User: This site sets a mixed chemical problem. Greasy helix side chains lie beside an arginine, a strand offers polar groups and bare backbone, and the chain ends in a tail carrying an acid, a serine and a methionine. A binder has to bury the grease without stranding the charges. The target is the blue light- and temperature-regulated antirepressor YcgF from Oceanospirillaceae, possibly a single domain of it, and the binder is an antibody Fv.

Target sequence: MSFVRLIYASRATAAFQPSSIQSILQAARRNNSQNGVTGVLCFNQLGFLQCLEGKRSDVNRTFERILRDPRHDHAEIICYRYTDQREFENWNMGYLQNNQVMRDLLMRNTGSTEFLPLTLIPEDAFAILKDVRNIIEDSM

Starting HC and LC sequences: VH: EVKLQESGPSLVKPSQTLSLTCSVTGDSVTSDHWSWIRQFPGNRLEYMGFVRHNGSAKYNPSLKSRISITRDTSKNQYYLDLNSVTTEDTAVYYCANMKNGYWGQGTTVTVSS VL: DIELTQSPATLSVTPGNSVSISCRASQSVLEANDKKFLFWYQQKSHESPRLLIKYATTLVSGIPSRFSGSGSGTDFTLSINSVETEDLAVYFCQQSRYGRHTFGGGTKLEIK

The two are predicted to dock like this:
Amino acid sequence: MSFVRLIYASRATAAFQPSSIQSILQAARRNNSQNGVTGVLCFNQLGFLQCLEGKRSDVNRTFERILRDPRHDHAEIICYRYTDQREFENWNMGYLQNNQVMRDLLMRNTGSTEFLPLTLIPEDAFAILKDVRNIIEDSM
Amino acid sequence: EVKLQESGPSLVKPSQTLSLTCSVTGDSVTSDHWSWIRQFPGNRLEYMGFVRHNGSAKYNPSLKSRISITRDTSKNQYYLDLNSVTTEDTAVYYCANMKNGYWGQGTTVTVSS
Amino acid sequence: DIELTQSPATLSVTPGNSVSISCRASQSVLEANDKKFLFWYQQKSHESPRLLIKYATTLVSGIPSRFSGSGSGTDFTLSINSVETEDLAVYFCQQSRYGRHTFGGGTKLEIK
Repeated sequence: MSFVRLIYASRATAAFQPSSIQSILQAARRNNSQNGVTGVLCFNQLGFLQCLEGKRSDVNRTFERILRDPRHDHAEIICYRYTDQREFENWNMGYLQNNQVMRDLLMRNTGSTEFLPLTLIPEDAFAILKDVRNIIEDSM
Repeated sequence: EVKLQESGPSLVKPSQTLSLTCSVTGDSVTSDHWSWIRQFPGNRLEYMGFVRHNGSAKYNPSLKSRISITRDTSKNQYYLDLNSVTTEDTAVYYCANMKNGYWGQGTTVTVSS
Repeated sequence: DIELTQSPATLSVTPGNSVSISCRASQSVLEANDKKFLFWYQQKSHESPRLLIKYATTLVSGIPSRFSGSGSGTDFTLSINSVETEDLAVYFCQQSRYGRHTFGGGTKLEIK
């Protein structure tokens, strides 16, 4: 059975608070363990960028729940495609701290030091998500 | 049970290359990140670098391209090469898997003429 | 790179009393995957380091429950409740942000 890869971006709302980071992490962990959905979530105070990979029904159901979360709005699908294997074998999540490493990561992938997920083309979004995954896994 | 064991010379002359081997049993060198760490006289620990599951490596910038970490998947070993050593490189050298906290026993390397 | 400063450098304690060891980071340690990437090691004389605490608060399997970790951001603490004579060692903190691992300078625990 083939997998799907869904990449979306969204804007953080006023409902997103610093305390929300822990609940977002917990929800993402539950989805990974319960549904076999893997991927990467990148976010800061202004927005979200996420990839979901898994079986089509699981990814679609997960995305439906994500769309109802009041901590973000203006969700836009950047890319949705079938793939014959996962790029993201594990789930990873990172808050994009405003430091030189993150600014360099954003600069080399987009030409800007700002995290502007709703402006990304598919190739740039995927490159950011892969780099964030790699940095987290190097830290483990 | 995963075990790591360092091997190599205990004495190296200045300007030569220090070469060490880490033999891994109970896990594959392709399964995770595998590291080298050294401990100087006086207990200071310095992380040297690691090799990833895909064979690529990342190094401490303070070692300035003197360092190379490589692996041999058929022997299930990974290696440290440190070029142009000086007496400042005298230390106990450890191989380690940082994620799980597995460390070798360490091997003492003295750099002297 | 994140510099880690441990205090005190040396600590003397009578068995049965409790101690705390501080690790201060020059910048916030990585928080990812619901984990704070700060670690504590014990090193006894003539031994390799032994991982005690991972991700700031998680006790490694097989480590006595008298060891615990706490903290966030830049300030972290290793606590040893009711110190035993076998706890004579040097203790290190370590962080791993973005694969740029660094260690604290160590705290020597001495038994009175």

Residues are numbered sequentially along each chain. What does this starting design hold on to?

Model: Everything here, poses and outcomes alike, comes from a structure prediction model; no assay has measured any of it. In the model, HC works on the target's tail: His33 hydrogen-bonds to Asp138, Arg52 forms a salt bridge with it, Phe50 packs against it, and Lys99 rests on Met140. LC covers the rest. Asn33 in CDR-L1 bonds to Asn92 and the Met93 backbone, Phe37 covers Ser139 and Met140, and CDR-L3 runs along Ser139, with Tyr98 reaching Val101, Met102 and Ile135.

User: Take the LC candidate Y55A/G99T, which alters CDR-L2 and CDR-L3. What happens to affinity for the target?

Model: Predicted affinity decreases by a wide margin, so the starting design remains the working design. Tyr55 made only slight contact with target Met140, while Gly99 gave a backbone hydrogen bond to Ser139. With both replaced, the model finds no placement it can trust. Threonine's extra bulk may crowd the tail, though the pair can't be separated.

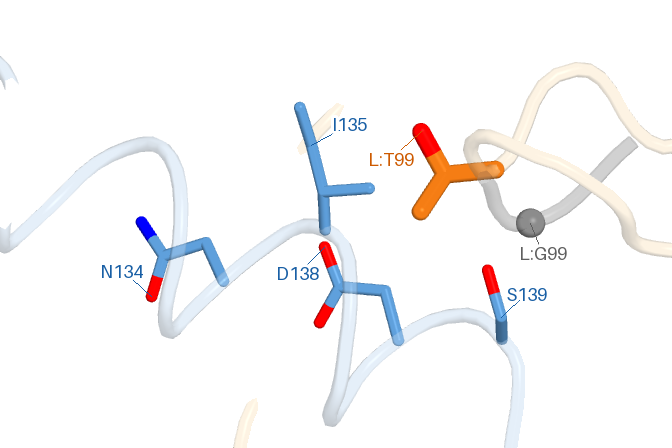
LC G99T in close-up, with the old residue gray, the new one orange, and target residues Asn134, Ile135, Asp138 and Ser139 blue. Only one of the repeated predictions is pictured each time, with dashes for its possible hydrogen bonds; the text follows the consensus of the predictions, so the two can differ.

User: How would G99S/H101R, both in CDR-L3 of LC, change the interaction with the target?

Model: It would strengthen it, according to the prediction, and both replacements enter the working design. His101 had only grazed Asp138 and Ser139. Arg101's side chain hydrogen-bonds to the backbone of Asp138, Ser139 and Met140. Ser99 loses glycine's backbone bond to Ser139. A likely reason for the gain is arginine's long, polar, positive side chain beside an acidic tail, but no candidate tests it alone.

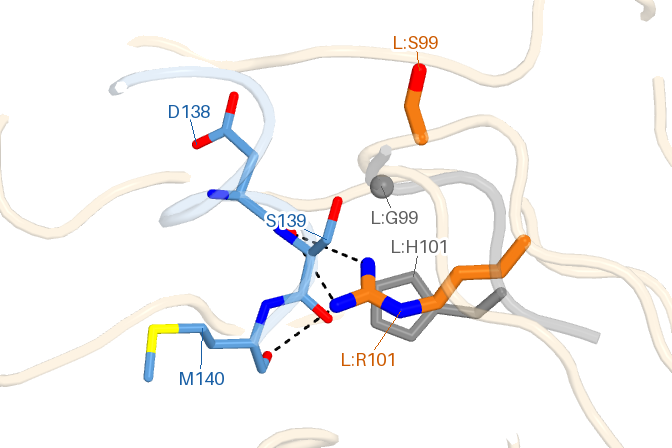
LC H101R and G99S beside target residues Asp138, Ser139 and Met140.

User: Does the candidate with HC K99R and LC S28A/R97E/Y98D enhance binding to the target?

Model: Yes, it is predicted to enhance binding, and all four replacements carry forward. HC Arg99 keeps lysine's contact with Met140. In LC, Ala28 now touches Gln97 and makes a backbone hydrogen bond to Asn99, and Glu97 stays on Val101 as arginine did. Asp98 gives up tyrosine's contact with Ile135 but keeps the backbone bond to Ser139. Elsewhere, HC Lys58 gains a salt bridge with Asp138, an opposite-charge pairing that may contribute. The credit can't be divided among the four.

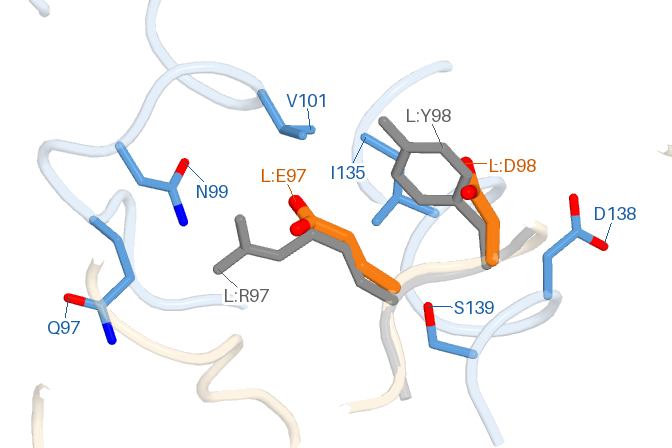
LC Y98D and R97E, drawn with target residues Gln97, Asn99, Val101, Ile135, Asp138 and Ser139.

User: What is the effect on affinity of the LC candidate V29S/S96P/E97Q/D98F?

Model: Affinity is expected to decrease, so the working design stands. Phe98 does gain grease, packing on Val101, Met102 and Ile135, but the backbone bond from position 98 to Ser139 disappears. So does the one from position 29 to Gln97, and Arg101 loses its bond to the Met140 backbone. The lost hydrogen bonds may outweigh the added hydrophobic contact.

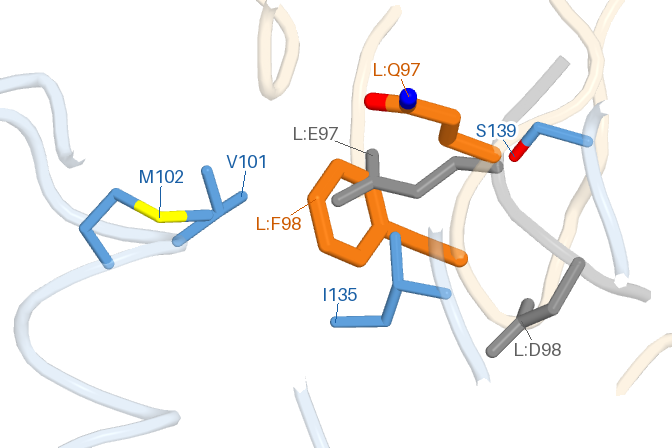
LC D98F and E97Q near target residues Val101, Met102, Ile135 and Ser139, with the old binder laid onto the new pose.

User: How would A28I/D34E/S96A/R100E in LC change the interaction?

Model: It would weaken it, by the model's estimate, and nothing is carried over. Asp34 sat against Ile21 and Gln22; Glu34 reaches a salt bridge with the target's Arg29, which looks attractive on paper. Against that, Ala96 barely meets Ser139, where serine had packed, and LC Gln27 loses its bond to the Gln100 backbone. Position 100 hardly touches Val101 either way. The contacts don't show which loss matters most.

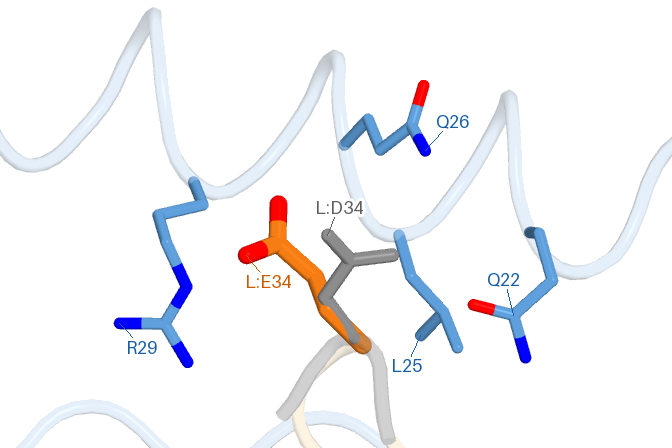
LC D34E with target residues Gln22, Leu25, Gln26 and Arg29, the old binder laid onto the new pose.

User: Does L30I/N33Q, in CDR-L1 of LC, enhance binding?

Model: No, the prediction is reduced binding, and the working design is unchanged. Leu30 packed on Ile135, whereas Ile30 makes only glancing contacts. Gln33 keeps both bonds to the Met93 backbone but loses the one to the Asn92 side chain. Glutamine is longer than asparagine, which may spoil that fit. The HC Lys58 salt bridge with Asp138 also goes missing.

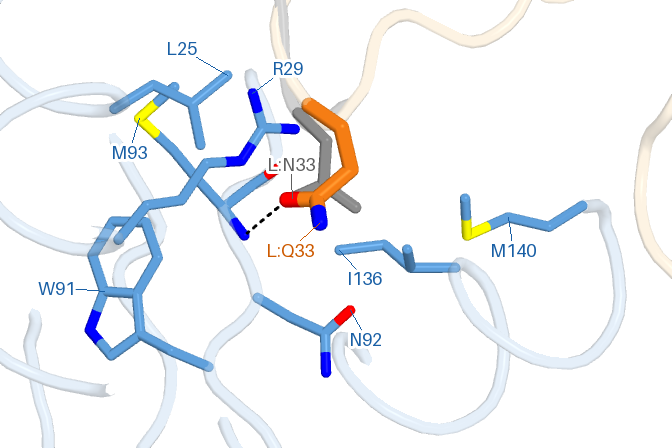
LC N33Q among target residues Leu25, Arg29, Trp91, Asn92, Met93, Ile136 and Met140.

User: Consider HC F50D together with LC L30H. What becomes of affinity?

Model: A large decrease in affinity is predicted, and the working design holds. HC Phe50 packed on Asp138 and LC Leu30 on Ile135. The model no longer settles on a credible pose, so there are no new contacts to read. An aspartate facing Asp138 should bring charge repulsion, a plausible part of the trouble.

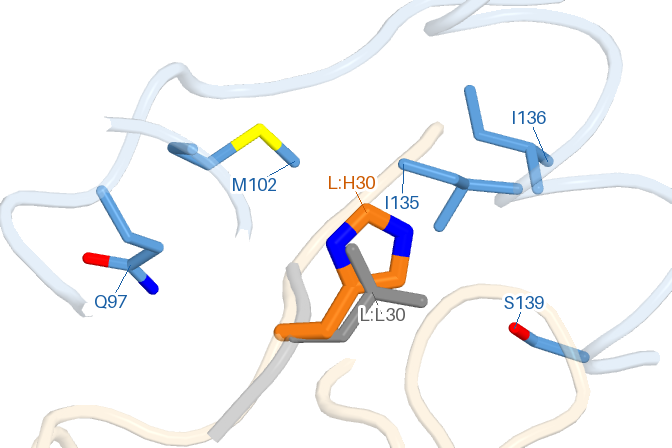
LC L30H with target residues Gln97, Met102, Ile135, Ile136 and Ser139, the variant laid onto the earlier pose.

User: How would HC F50W/R52S with LC E97R/R101D alter the interaction?

Model: It would be much weaker, the model suggests, so none of the four is kept. HC Arg52 had a salt bridge with Asp138, and LC Arg101 held the backbone of Asp138, Ser139 and Met140. Both positive charges vanish, one becoming negative, which suits an acidic tail poorly. The pose is unreliable, and the four effects can't be untangled.

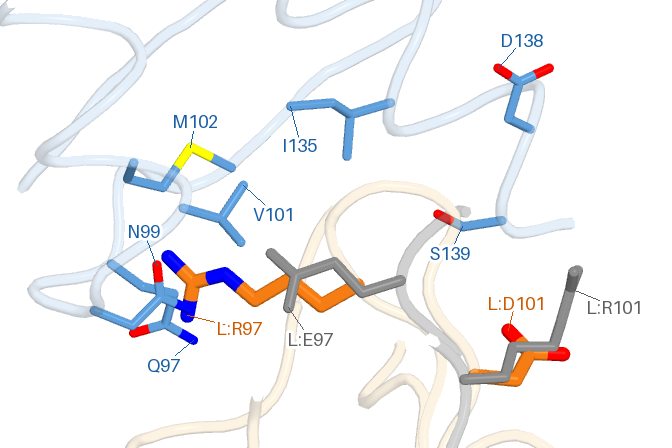
LC E97R and R101D with target residues Gln97, Asn99, Val101, Met102, Ile135, Asp138 and Ser139, the variant laid onto the earlier pose.

User: Does the LC candidate D34Y/D98P enhance binding to the target?

Model: No, it is predicted to reduce binding greatly, and the working design remains. Tyr34 moves from Ile21 to Leu25 while staying on Gln22. Pro98 packs on Ile135, Asp138 and Ser139, but aspartate's backbone bond to Ser139 is gone, as is the HC His33 bond to Asp138. LC Ser96 gains bonds to Ser139, so the contacts alone don't account for so large a drop.

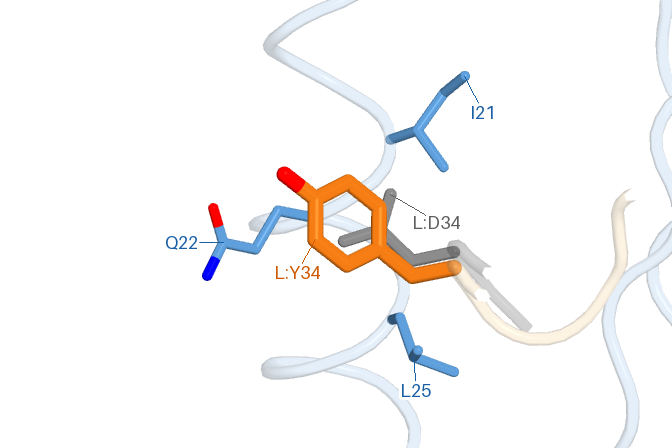
LC D34Y against target residues Ile21, Gln22 and Leu25.

User: What does L30F/N33F/D34G/E97Q in LC do to affinity?

Model: Affinity is predicted to fall sharply, leaving the working design in place. Phe30 spreads over Val101, Ile135 and Ser139, and Phe33 over Trp91, Gly94 and Ile136. But Phe33 can't replace asparagine's side-chain bonds to Asn92 and the Met93 backbone, Gly34 has no steady contact, and the pose shifts. Trading polar contacts for grease may be the main cost.

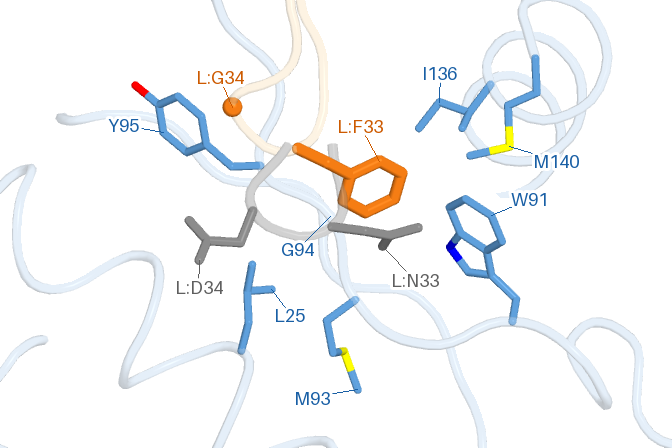
LC N33F and D34G with target residues Leu25, Trp91, Met93, Gly94, Tyr95, Ile136 and Met140.

User: How would HC F50W/R52W plus LC L30R/Y55F change the interaction?

Model: It would weaken it severely, as modelled, and the working design stays put. Trp52 has no positive charge to pair with Asp138, and Arg30 puts a charge where leucine packed on Ile135. Either could hurt, but with no dependable pose the blame can't be assigned.

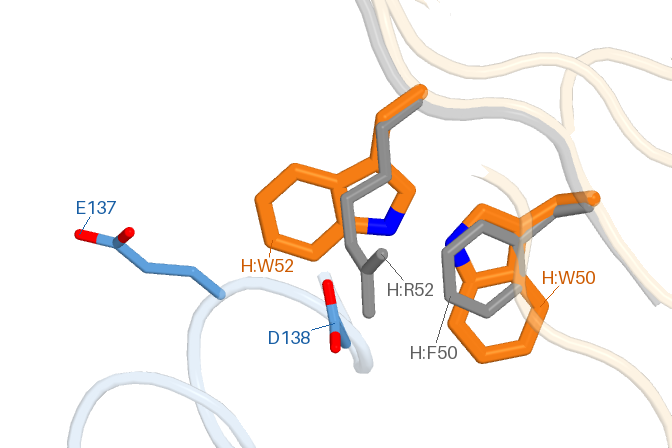
HC R52W and F50W by target residues Glu137 and Asp138, the variant laid onto the earlier pose.

User: Does L30P/F37N, both in CDR-L1 of LC, enhance binding?

Model: No, binding is expected to be much reduced, so neither replacement is adopted. Leu30 covered Ile135, and Phe37 covered Ser139 and Met140. Asparagine is smaller and polar, a poor substitute beside methionine, and proline may disturb the loop. The model offers no trustworthy pose to check this against.

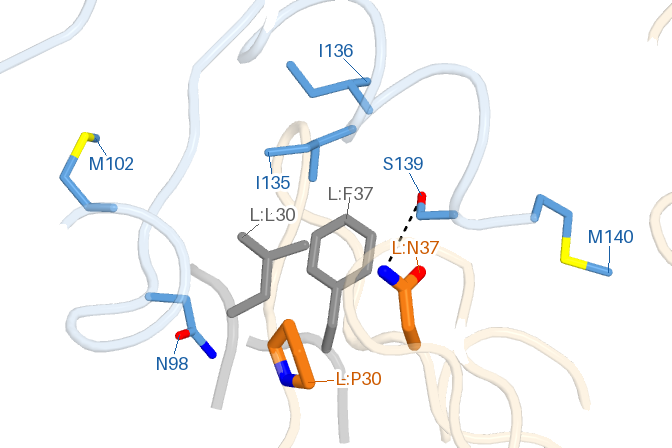
LC F37N and L30P with target residues Asn98, Met102, Ile135, Ile136, Ser139 and Met140.

User: What about HC F50Y with LC F37Y, which adds a hydroxyl to each ring? Does affinity change?

Model: Affinity decreases, by prediction, though without the collapse seen in some candidates; the working design persists. HC Tyr50 still packs on Asp138 and adds a hydrogen bond to it, while HC His33 loses its own. LC Tyr37 keeps phenylalanine's contacts with Ser139 and Met140. Nothing here clearly explains the decline.

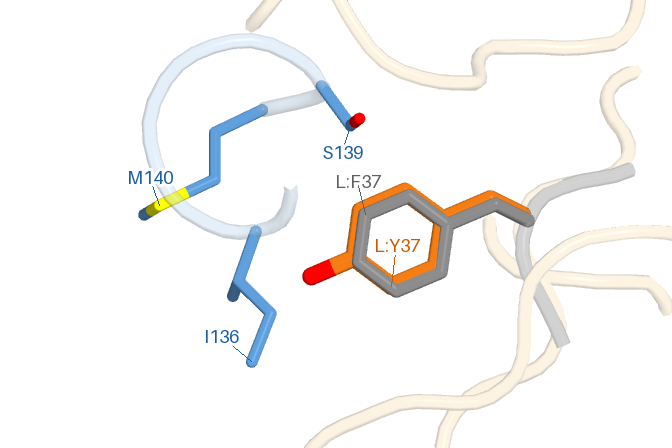
LC F37Y at target residues Ile136, Ser139 and Met140.

User: How would N33F/R100W in LC change the interaction with the target?

Model: It would greatly weaken it, in the model's view, and the working design is retained. Phe33 buries itself among Gly94, Leu96, Met102, Leu105, Val132, Ile135 and Ile136, yet the binder ends up in a different pose and asparagine's bonds to Asn92 and Met93 are lost. Trp100 finds no steady contact. More hydrophobic contact at position 33 evidently doesn't secure a better prediction.

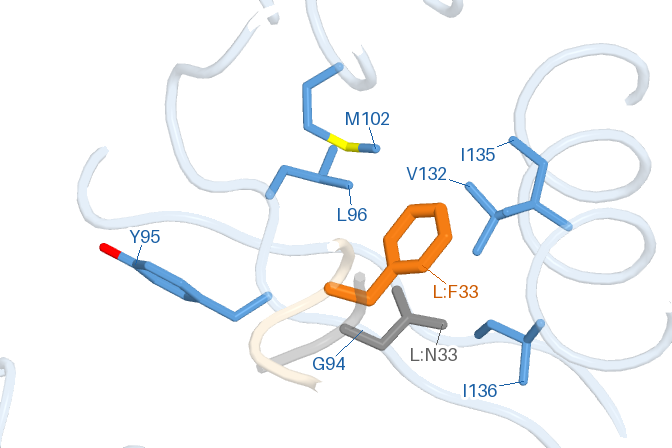
LC N33F with target residues Gly94, Tyr95, Leu96, Met102, Val132, Ile135 and Ile136, the old binder laid onto the new pose.

User: Does HC F50A with LC N33S enhance binding?

Model: No, a large reduction in binding is predicted, and the working design survives. HC Ala50 is too small to keep phenylalanine's contact with Asp138. LC Ser33 is polar but shorter than asparagine, and it only brushes Ile136, losing the bonds to Asn92 and Met93. The pose shifts as well. Both losses are plausible causes.

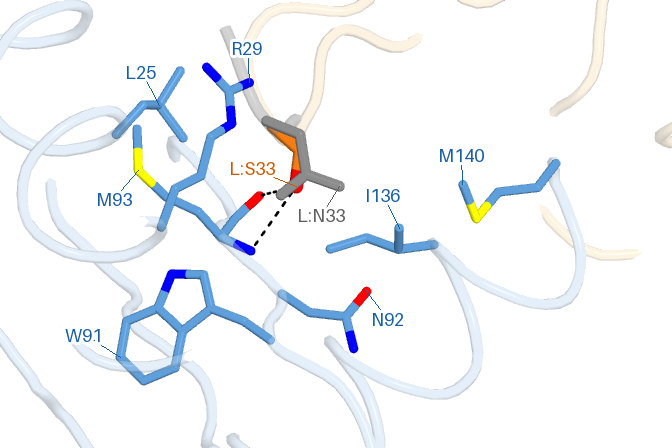
LC N33S with target residues Leu25, Arg29, Trp91, Asn92, Met93, Ile136 and Met140.

User: What does E31Y/S99G in LC do to affinity? The second replacement restores the starting glycine.

Model: Affinity is predicted to increase, and both replacements join the working design. Glu31 bonded to Gln97 and packed on Tyr95; Tyr31 drops the Gln97 bond but keeps the backbone pairing with Tyr95 and packs on its side. Contact between two aromatic residues may help. Gly99 regains its backbone bond to Ser139, and Ser96's side chain bonds to that residue's backbone. HC His33 loses its hydrogen bond to Asp138, and the two replacements can't be ranked.

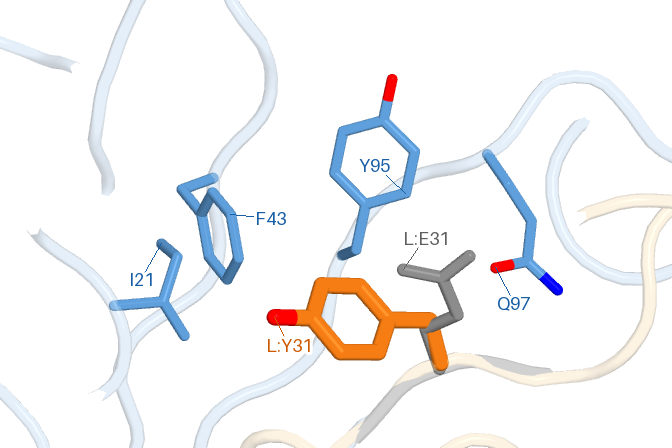
LC E31Y with target residues Ile21, Phe43, Tyr95 and Gln97.

User: Where does that leave the design, and what does this target want from a binder?

Model: This candidate is the overall best, predicted to be far better than the start. It differs by HC K99R and LC S28A/E31Y/R97E/Y98D/H101R.

Final HC and LC sequences: VH: EVKLQESGPSLVKPSQTLSLTCSVTGDSVTSDHWSWIRQFPGNRLEYMGFVRHNGSAKYNPSLKSRISITRDTSKNQYYLDLNSVTTEDTAVYYCANMRNGYWGQGTTVTVSS VL: DIELTQSPATLSVTPGNSVSISCRASQAVLYANDKKFLFWYQQKSHESPRLLIKYATTLVSGIPSRFSGSGSGTDFTLSINSVETEDLAVYFCQQSEDGRRTFGGGTKLEIK

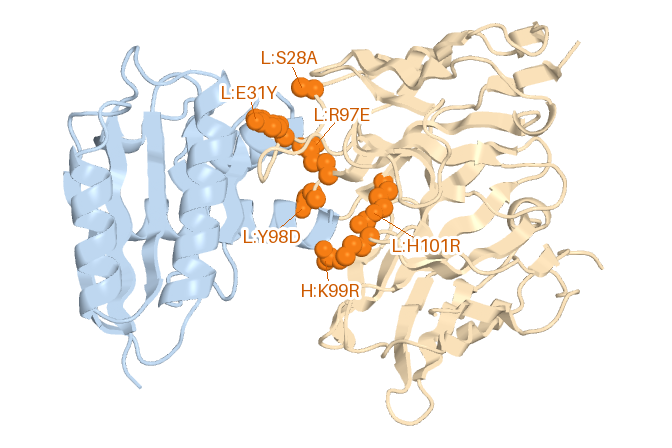
The whole final complex, with the target pale blue, the binder pale orange, and side chains that differ from the start as orange spheres.

The predictions favor positive charge around the target's Asp138: HC Arg52 and Lys58 form salt bridges there, and LC Arg101 holds the tail's backbone. Candidates that removed Arg52 or Arg101 all fared much worse, though always alongside other replacements. HC position 50 favors phenylalanine; aspartate, tryptophan, tyrosine and alanine all came in losing candidates.

In LC, position 33 favors asparagine, whose size and polarity suit Asn92 and the Met93 backbone. Glutamine, serine and phenylalanine each came with a loss. Position 30 favors leucine against Ile135, and position 37 phenylalanine against Ser139 and Met140. Tyr31 looks useful beside Tyr95. Along Ser139, position 99 seems to want a small residue: glycine and serine both appear in improved candidates, threonine only in a poor one. Asp98 is a compromise, keeping a backbone bond to Ser139 while its charge sits near Asp138.

What to avoid, on these predictions, is negative charge in place of HC Phe50 or LC Arg101, and grease bought at the price of LC Asn33's hydrogen bonds. Because every candidate combined replacements, these remain leanings, and whether the design really binds is unknown.